Q: What can a binder do with a glutamate that sits on a helix among small, greasy neighbors?

A: It can answer the charge, cover the grease, or try both. The target that poses the problem is a DUF2203 domain-containing protein from a Gammaproteobacteria bacterium, and the binder is a 91-residue minibinder.

Target sequence: MNTRSEPLNHTVIHIGAESRYFTLAEAQALLPVLRKISRESQRLLAPVQDDLSHAIPGSREHAVLQQEYARLVQAWKQKMERLGVETRSLWNVDLHTGDGCLCWRFPEHSILYWHAADEDCSNRRPLQQVIEEHDPDWVGI

Starting binder sequence: MSLQELVRRFVRSHVPERDLDEFLEFPDLALEEIEARAEAAARRGGESAAELRPELAELVFRLVRRLFRDFGGSISESELRRFRRRLLALQ

Folding the sequences together gives this model.
């Protein structure tokens, strides 16, 4: 027997799970931060990508560069996830609204897309169309 | 005191030194965007920035609250409520 359903960790009170969802205004306010982090990551990745294009596949140099590339991608994903957004692949960011996600792909200048919870960014729809059709509750502050 | 100054002071007083660079840059960028969008909305709707101030304060509060949650900061509900009151009270 150990820490079952009643023994909860209540030593630190965090803002609840519902605060993990974004309104559009919150996502728009966060976007410059997401963009800045992504630009810095791109700046770090660019020379590694260039070196990879010149390294012989299968060589030790190529393997070391692949490992560095993967590390930099993971660092970007960790920074995104630390901000409460989800990433499935490089440059693709989902900001949860509860019924789906606002979709942003670096280097897009604005958040212009959304997809339903059972879909992904490949099925993203123009945000304005979603707003007009559904009048969602996450459009306000 | 400005909204940005209030937020910076709050962050400095509650964020571990190792995280301060990221925490301080975050509010500056987000607040610039919030203010730019509020000015654009005021021009479209004929509203002044003062009429939008309570909505802006609430937005800023939620973003700072999210920042503390996501970066693992510990902060009491009473301190968060006090911070929210200060944001709403700014002139």
């Amino acid at each position: 027997m150990n820490t079952r359903s009643e023994p909860l960790n209540h030593t630190v009170i965090h803002i609840g799970a519902e605060s993990r969802y974004f309104t559009l205004a919150e996502a728009q306010a966060l976007l410059p931060v997401l963009r800045k982090i992504s630009r810095e990551s791109q700046r770090l990745l660019a020379p590694v990508q260039d070196d990879l294009s010149h390294a012989i596949p299968g060589s030790r140099e190529h393997a070391v560069l692949q490992q560095e590339y993967a590390r930099l991608v993971q660092a970007w994903k960790q920074k995104m996830e630390r901000l409460g957004v989800e990433t499935r692949s490089l440059w693709n960011v989902d900001l949860h609204t509860g019924d789906g996600c606002l979709c942003w792909r670096f280097p897009e200048h604005s958040i212009l897309y959304w997809h339903a919870a059972d879909e992904d960014c490949s099925n993203r729809r123009p945000l304005q169309q979603v707003i007009e059709e559904h009048d969602p509750d996450w459009v306000g502050i | 005191m400005s909204l940005q100054e209030l937020v910076r002071r709050f962050v400095r007083s509650h964020v571990p030194e190792r995280d301060l660079d990221e925490f301080l840059e975050f509010p500056d960028l987000a607040l610039e965007e919030i203010e730019a969008r509020a000015e654009a909305a005021a021009r479209r709707g004929g509203e002044s920035a003062a009429e939008l101030r309570p909505e802006l304060a609430e937005l800023v509060f939620r973003l700072v609250r999210r920042l503390f949650r996501d970066f693992g900061g510990s902060i009491s509900e009473s301190e968060l409520r006090r911070f929210r009151r200060r944001l709403l009270a700014l002139q």

The glutamate is the target's E26. Next to it lie A25, A29, L30 and V33, with the lysines K36 and K79 further out. In the starting model the binder's R62 and R66, both on helix 3, form salt bridges with E26. On the binder's helix 2, E25 pairs with K36, while F26 covers V33. All structures and binding effects described here are computed predictions; none has been measured. The parent is the best design so far, and each trial mutates it.

## Trial 1: D70G

Q: The binder's D70, on helix 3, packs against the target's R82 and L83. What happens when D70G removes that side chain?

A: D70G is predicted to improve binding, and it becomes part of the parent. G70 hardly meets R82, but nearby R66 now packs on L83 and F71 on K79. Perhaps the smaller residue leaves its neighbors more room, though the contacts do not prove it.

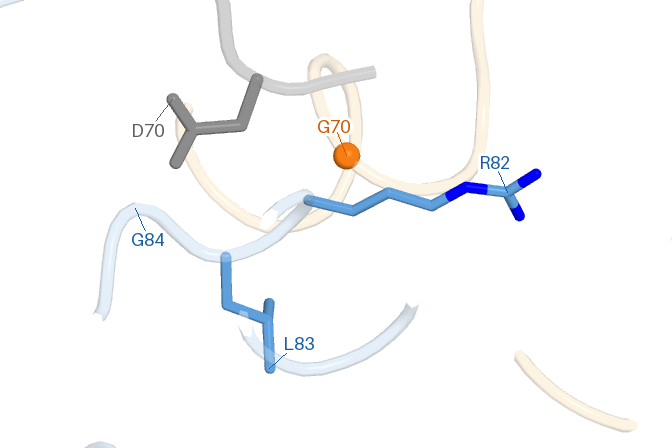
D70G in close-up, with the old side chain gray, the new one orange, and the target's R82, L83 and G84 blue. In every panel, a dashed line is a polar contact in that particular model; the discussion ignores those that don't recur across predictions.

## Trial 2: R37M, E55A

Q: On helix 2, the binder's R37 hydrogen-bonds to the target's Q28. On helix 3, E55 packs against I141. What do R37M and E55A do together?

A: Predicted binding is about unchanged, so the parent stays as it was. M37 loses the hydrogen bond but packs on Q28 and A29, and A55 nearly loses I141, which L56 now covers. Gains and losses may simply offset each other.

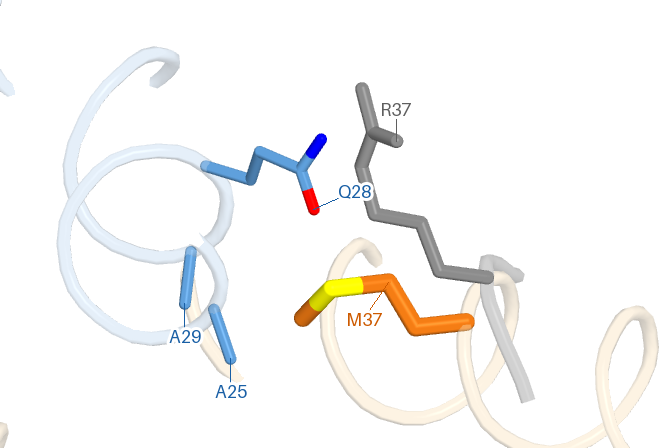
R37M in close-up, with the target's A25, Q28 and A29.

## Trial 3: F71Y

Q: The binder's F71, on helix 3, lies against the target's K79, R82 and L83. Does F71Y, which adds a hydroxyl, help?

A: The mutation is computed to be neutral, and the parent keeps F71. Y71 forms a hydrogen bond to the backbone of K79 and still packs on R82 and L83, but no longer on K79. One polar contact seems to replace one packing contact.

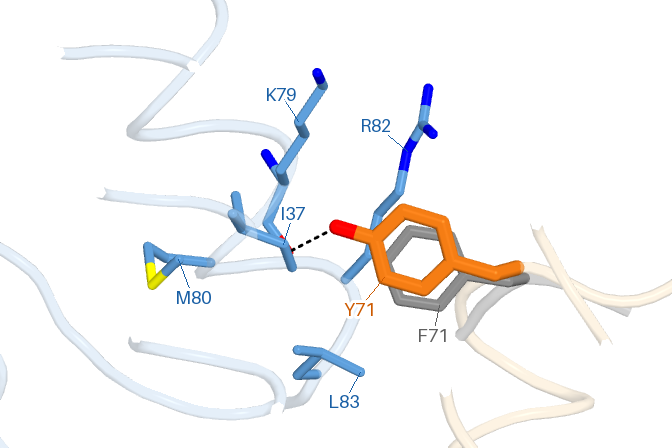
F71Y in close-up, with the target's I37, K79, M80, R82 and L83.

## Trial 4: A30V, R37M

Q: R37M returns, now with A30V. Both positions are on the binder's helix 2, and A30 only grazes the target's A29. What does the pair do?

A: The pair is predicted to improve binding, and both mutations join the parent. V30 packs on A29, and M37 trades the hydrogen bond to Q28 for packing on A25, Q28 and A29. A salt bridge from the binder's E22 to K79 is lost. Nonpolar side chains plausibly suit this alanine-rich patch, but the trial cannot say which mutation matters more.

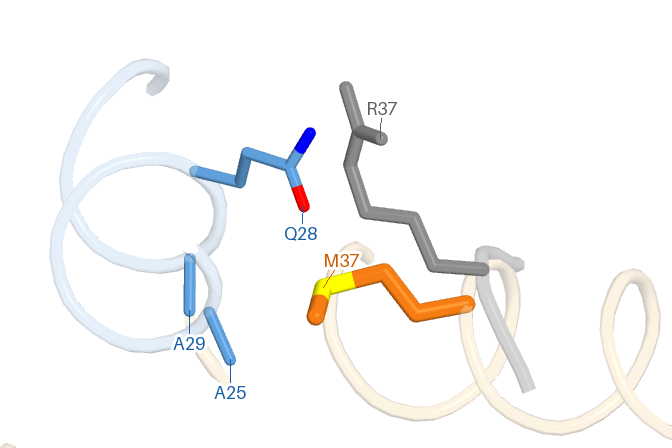
R37M, made here alongside A30V, with the target's A25, Q28 and A29.

## Trial 5: R62S, F71W

Q: Two helix 3 positions change. R62 holds the target's E26 by a salt bridge and hydrogen-bonds to the backbone of I141, while F71 packs on I37, K79, R82 and L83. How do R62S and F71W fare?

A: Together they are computed to be unfavorable, and the parent is kept. S62 keeps only a hydrogen bond and packing on E26. W71 loses R82, and R66 shifts from L83 toward E26. The bulkier tryptophan may fit less well, but the two effects cannot be separated.

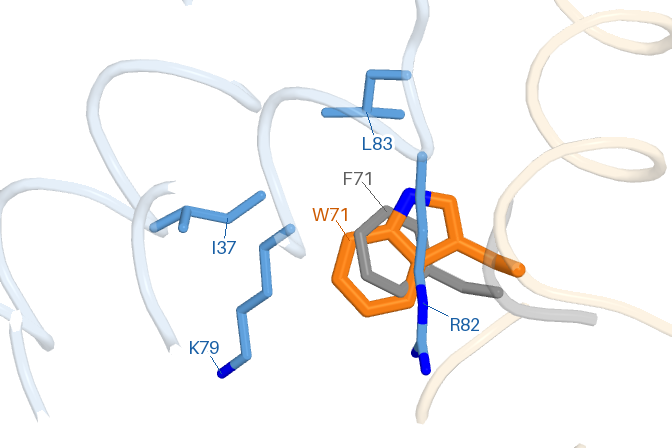
F71W in close-up, with the target's I37, K79, R82 and L83.

## Trial 6: E58L

Q: The binder's E58, on helix 3, has no steady contact with the target. Does a greasy side chain, E58L, find one?

A: No, and predicted binding is essentially unchanged, so the parent stays. L58 makes no steady contact either, which fits the flat result.

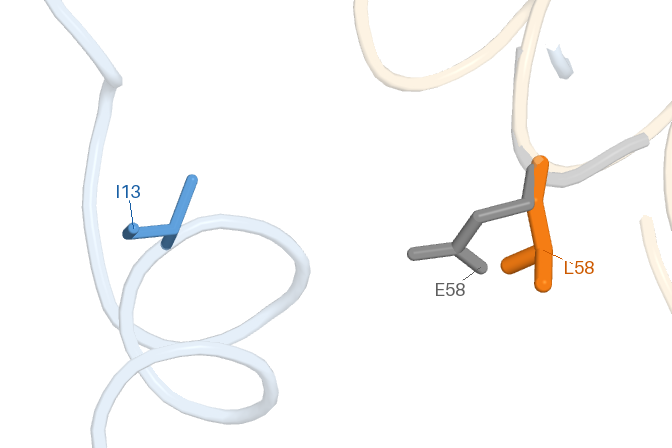
E58L in close-up, with the target's I13.

## Trial 7: A42V, R62G

Q: R62, the helix 3 arginine paired with the target's E26, now becomes glycine. A42V, on helix 2, is made where the binder touches nothing. What does the pair do?

A: Predicted binding is improved, and both mutations enter the parent. G62 gives up every contact R62 had, and V42 gains none. The benefit appears elsewhere: the binder's D19 forms a salt bridge with K79, and E22 packs on I37 and E40. The new pairing of opposite charges may help, but neither mutation can claim the credit alone.

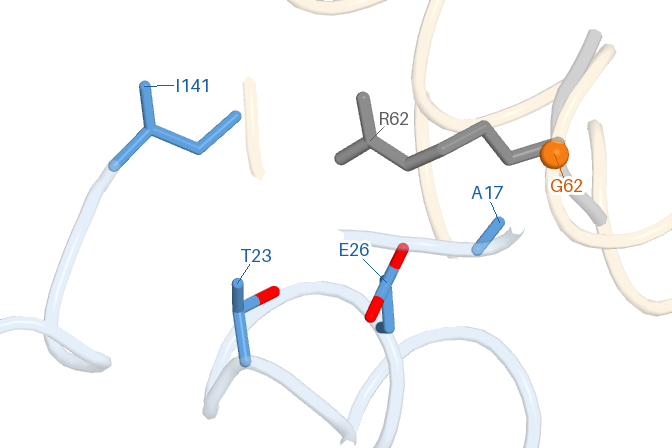
R62G in close-up, with the target's A17, T23, E26 and I141.

## Trial 8: F26N, L63M

Q: The parent's F26, on helix 2, packs on the target's L30, V33 and L83. L63, on helix 3, packs on A29 and L30. What follows from F26N with L63M?

A: Predicted binding is sharply reduced, and the parent stands. N26 keeps V33 and hydrogen-bonds to K36 but loses L30 and L83, whereas M63 keeps its contacts and adds E26. A polar side chain probably serves this greasy pocket poorly, although the trial alone does not isolate F26N.

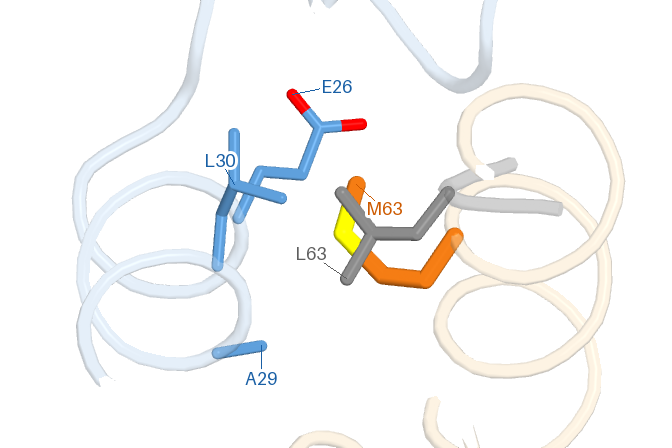
L63M in close-up, with the target's E26, A29 and L30.

## Trial 9: F71Y

Q: F71Y was neutral in an earlier parent. In the present one, F71 packs only on the target's R82. Does the mutation behave the same way?

A: It does not: F71Y is now computed to be strongly unfavorable, and F71 stays. Locally Y71 gains, with a hydrogen bond to the backbone of K79 and packing on L83. Yet the D19 salt bridge to K79 disappears, as does E22's packing on I37 and E40. Losing that charge pairing may outweigh the local gain.

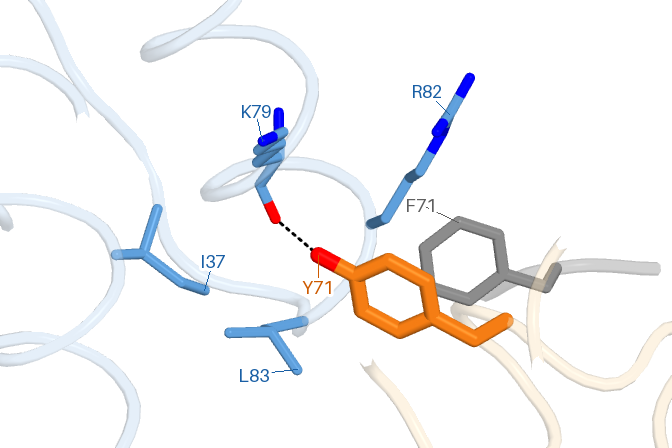
F71Y in the newer parent, with the target's I37, K79, R82 and L83.

## Trial 10: L6V, F71Y

Q: What if F71Y is joined by L6V, on the binder's helix 1, away from the target?

A: The pair is predicted to impair binding severely, so the parent remains. The binder's pose shifts, and D19 and E22 again lose their contacts with K79, I37 and E40. Y71 gains the same contacts as before. Since F71Y alone did comparable harm, L6V need not be blamed.

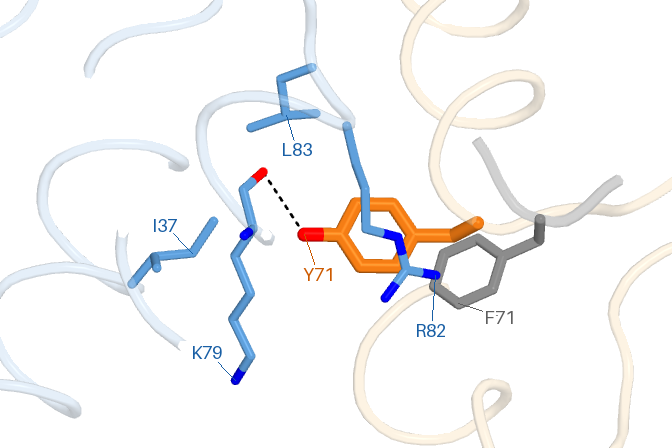
F71Y, made with L6V, with the old binder laid onto the new pose and the target's I37, K79, R82 and L83.

## Trial 11: E55A, F71Y

Q: Now F71Y comes with E55A, which trims the helix 3 side chain that packs on the target's I141. Does the partner change the picture?

A: Predicted binding again falls far below the parent's, which is retained. A55 hardly meets I141. Y71 bonds to the backbone of K79 and packs on L83 but loses R82, and the D19 and E22 contacts vanish once more. F71Y could account for this by itself; any share from E55A is unclear.

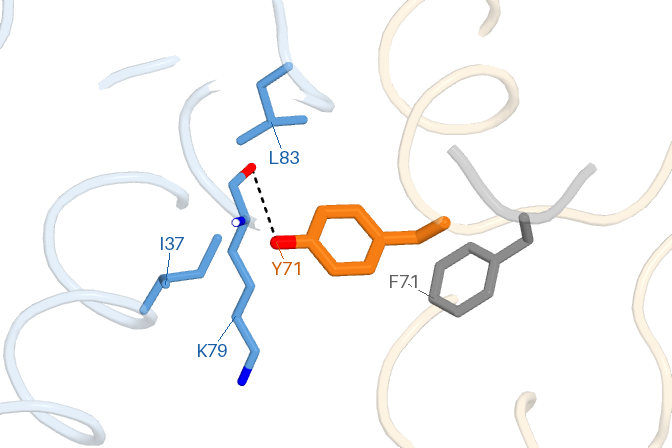
F71Y, made with E55A, with the old binder laid onto the new pose and the target's I37, K79 and L83.

## Trial 12: F26N, F71Y

Q: Both aromatic side chains change at once: F26N on helix 2, facing the target's L30, V33 and L83, and F71Y on helix 3, by R82. What is left of the interface?

A: The double mutation is computed to be highly unfavorable, and the parent keeps both phenylalanines. The modelled binding pose is too uncertain for contacts to be read, so they cannot explain the loss.

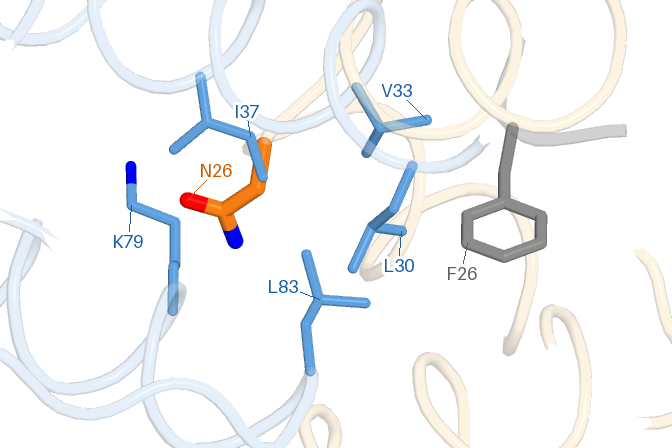
F26N, made with F71Y and laid onto the earlier design's pose, with the target's L30, V33, I37, K79 and L83.

## Trial 13: F26N

Q: And F26N by itself, with nothing else to share the result?

A: Alone, it is still predicted to impair binding greatly, and F26 stays in the parent. N26 packs on the target's V33 and hydrogen-bonds to K36, but L30 and L83 are uncovered, and the D19 and E22 contacts go too. Asparagine is small and polar, so it probably cannot replace phenylalanine's greasy surface.

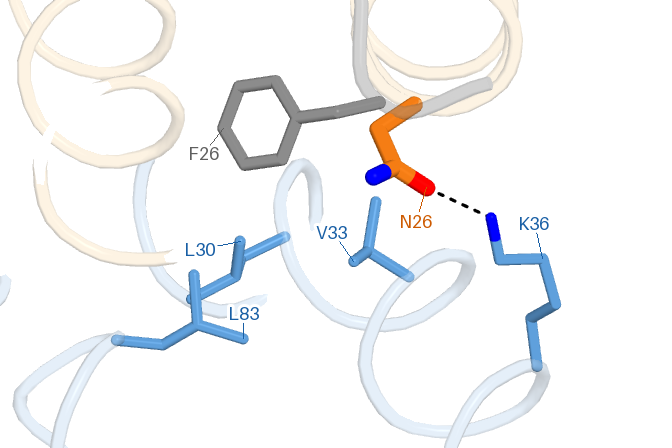
F26N in close-up, with the target's L30, V33, K36 and L83.

## Trial 14: E79D

Q: The binder's E79, on helix 4, has no steady contact with the target. Can E79D, which keeps the charge and shortens the side chain, matter?

A: By prediction it matters a great deal: binding is much reduced, and the parent is unchanged. The pose shifts, and D19 and E22 lose their contacts with K79, I37 and E40, while F71 regains K79. D79 itself touches nothing, so the direct contacts do not explain why so mild a mutation costs so much.

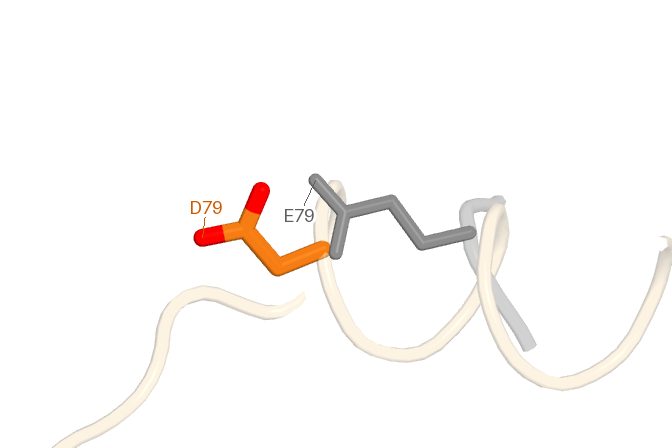
E79D, with the old binder laid onto the new pose and no target residue close enough to draw.

## Trial 15: F26N, V60I

Q: Could V60I, on helix 3 and out of the target's reach, compensate for F26N?

A: It does not; the pair is computed to be far less favorable than the parent, which stays. N26 again keeps V33 and reaches K36 but misses L30 and L83, and the pose shifts. I60 makes no steady contact. The loss of greasy cover at position 26 remains the likeliest reason.

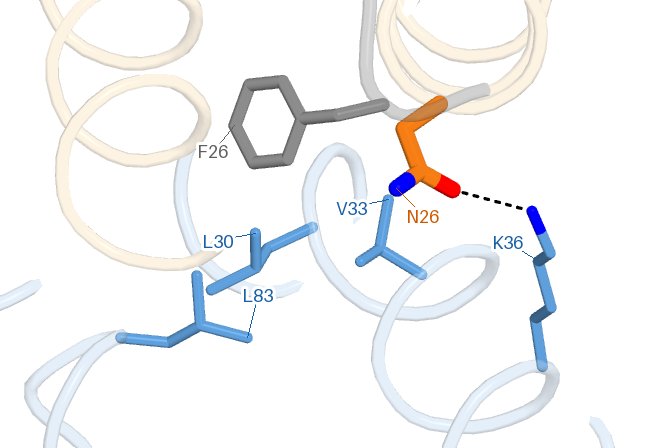
F26N, made with V60I, with the target's L30, V33, K36 and L83.

## Trial 16: M1P, L90V

Q: M1P and L90V sit near the two ends of the binder chain, and neither position touches the target. Are they silent?

A: Not in the model: predicted binding drops steeply, and the parent holds. The D19 salt bridge and the E22 packing are lost again, yet no contact at either mutated position explains why.

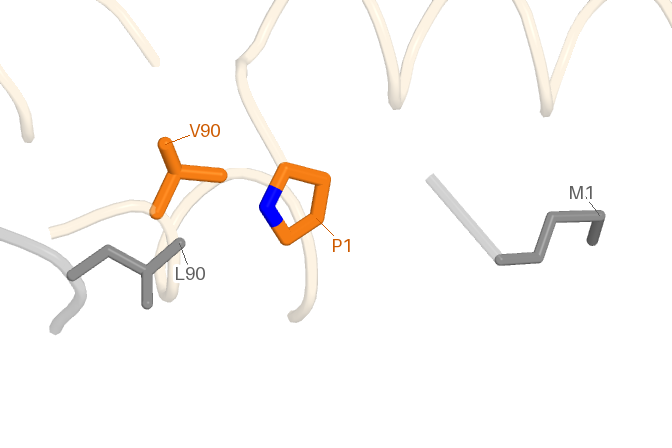
M1P and L90V, with the old binder laid onto the new pose and no target residue close enough to draw.

## Trial 17: M37W, G70W

Q: M37, on helix 2, packs on the target's A25, Q28 and A29. G70, on helix 3, makes a backbone hydrogen bond to R82. What if both become tryptophan?

A: M37W and G70W together are predicted to impair binding drastically, and neither is kept. No reliable pose emerges, so there are no contacts to interpret. Two such large side chains may be too bulky here, but the trial does not show which one does the harm.

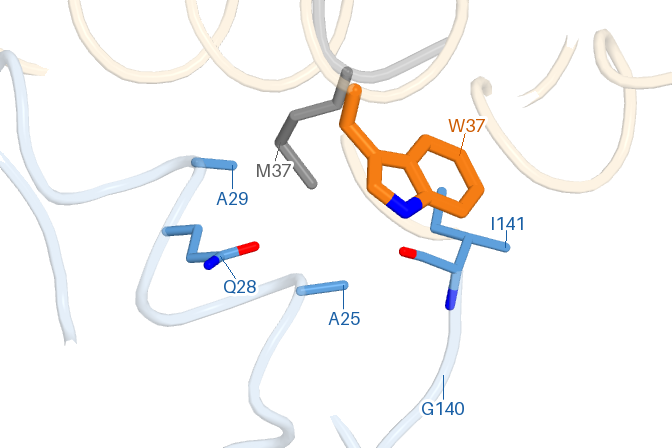
M37W, made with G70W and laid onto the earlier design's pose, with the target's A25, Q28, A29, G140 and I141.

## What this target wants

Q: Which design leads, and what does it teach?

A: The best design is the parent set in Trial 7. It carries D70G, A30V, R37M, A42V and R62G, and its predicted binding is far better than the starting design's.

Final binder sequence: MSLQELVRRFVRSHVPERDLDEFLEFPDLVLEEIEAMAEAAVRRGGESAAELRPELAELVFGLVRRLFRGFGGSISESELRRFRRRLLALQ

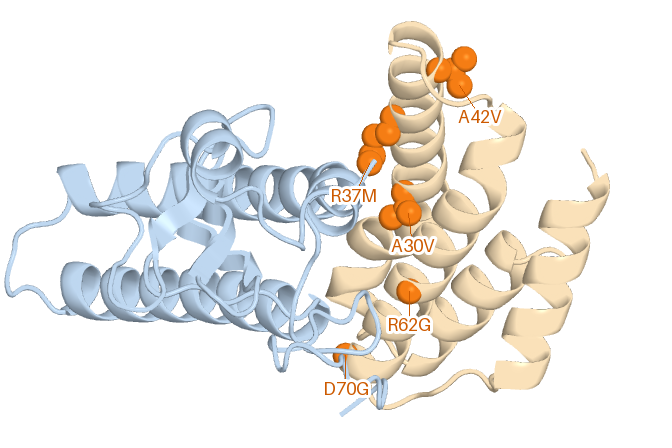
The whole complex, with the target pale blue, the binder pale orange, and the side chains that differ from the start shown as orange spheres.

On helix 2, the predictions favor a large greasy side chain at position 26, where F26 covers the target's L30, V33 and L83; asparagine does badly there alone and in company. Positions 30 and 37 face the alanine patch, and valine and methionine together suit it, though their shares are unknown. Acids belong near the lysines: E25 pairs with K36, and D19 and E22 with K79.

On helix 3, L59 and L63 cover A25, A29 and L30, while R66 answers E26. A second arginine at position 62 seems dispensable, since R62G came with a gain, though A42V was made alongside it. Glycine suits position 70. Phenylalanine is the safest choice at 71: tyrosine was neutral in an early parent but costly in the later one, and tryptophan failed alongside R62S.

What the predictions advise against is polarity at 26 and, more tentatively, tryptophan at 37 or 70. One caution remains. The contacts of D19 and E22 also vanish after mutations that touch nothing, so the modelled gain around K79 looks fragile and deserves the least confidence until it is measured.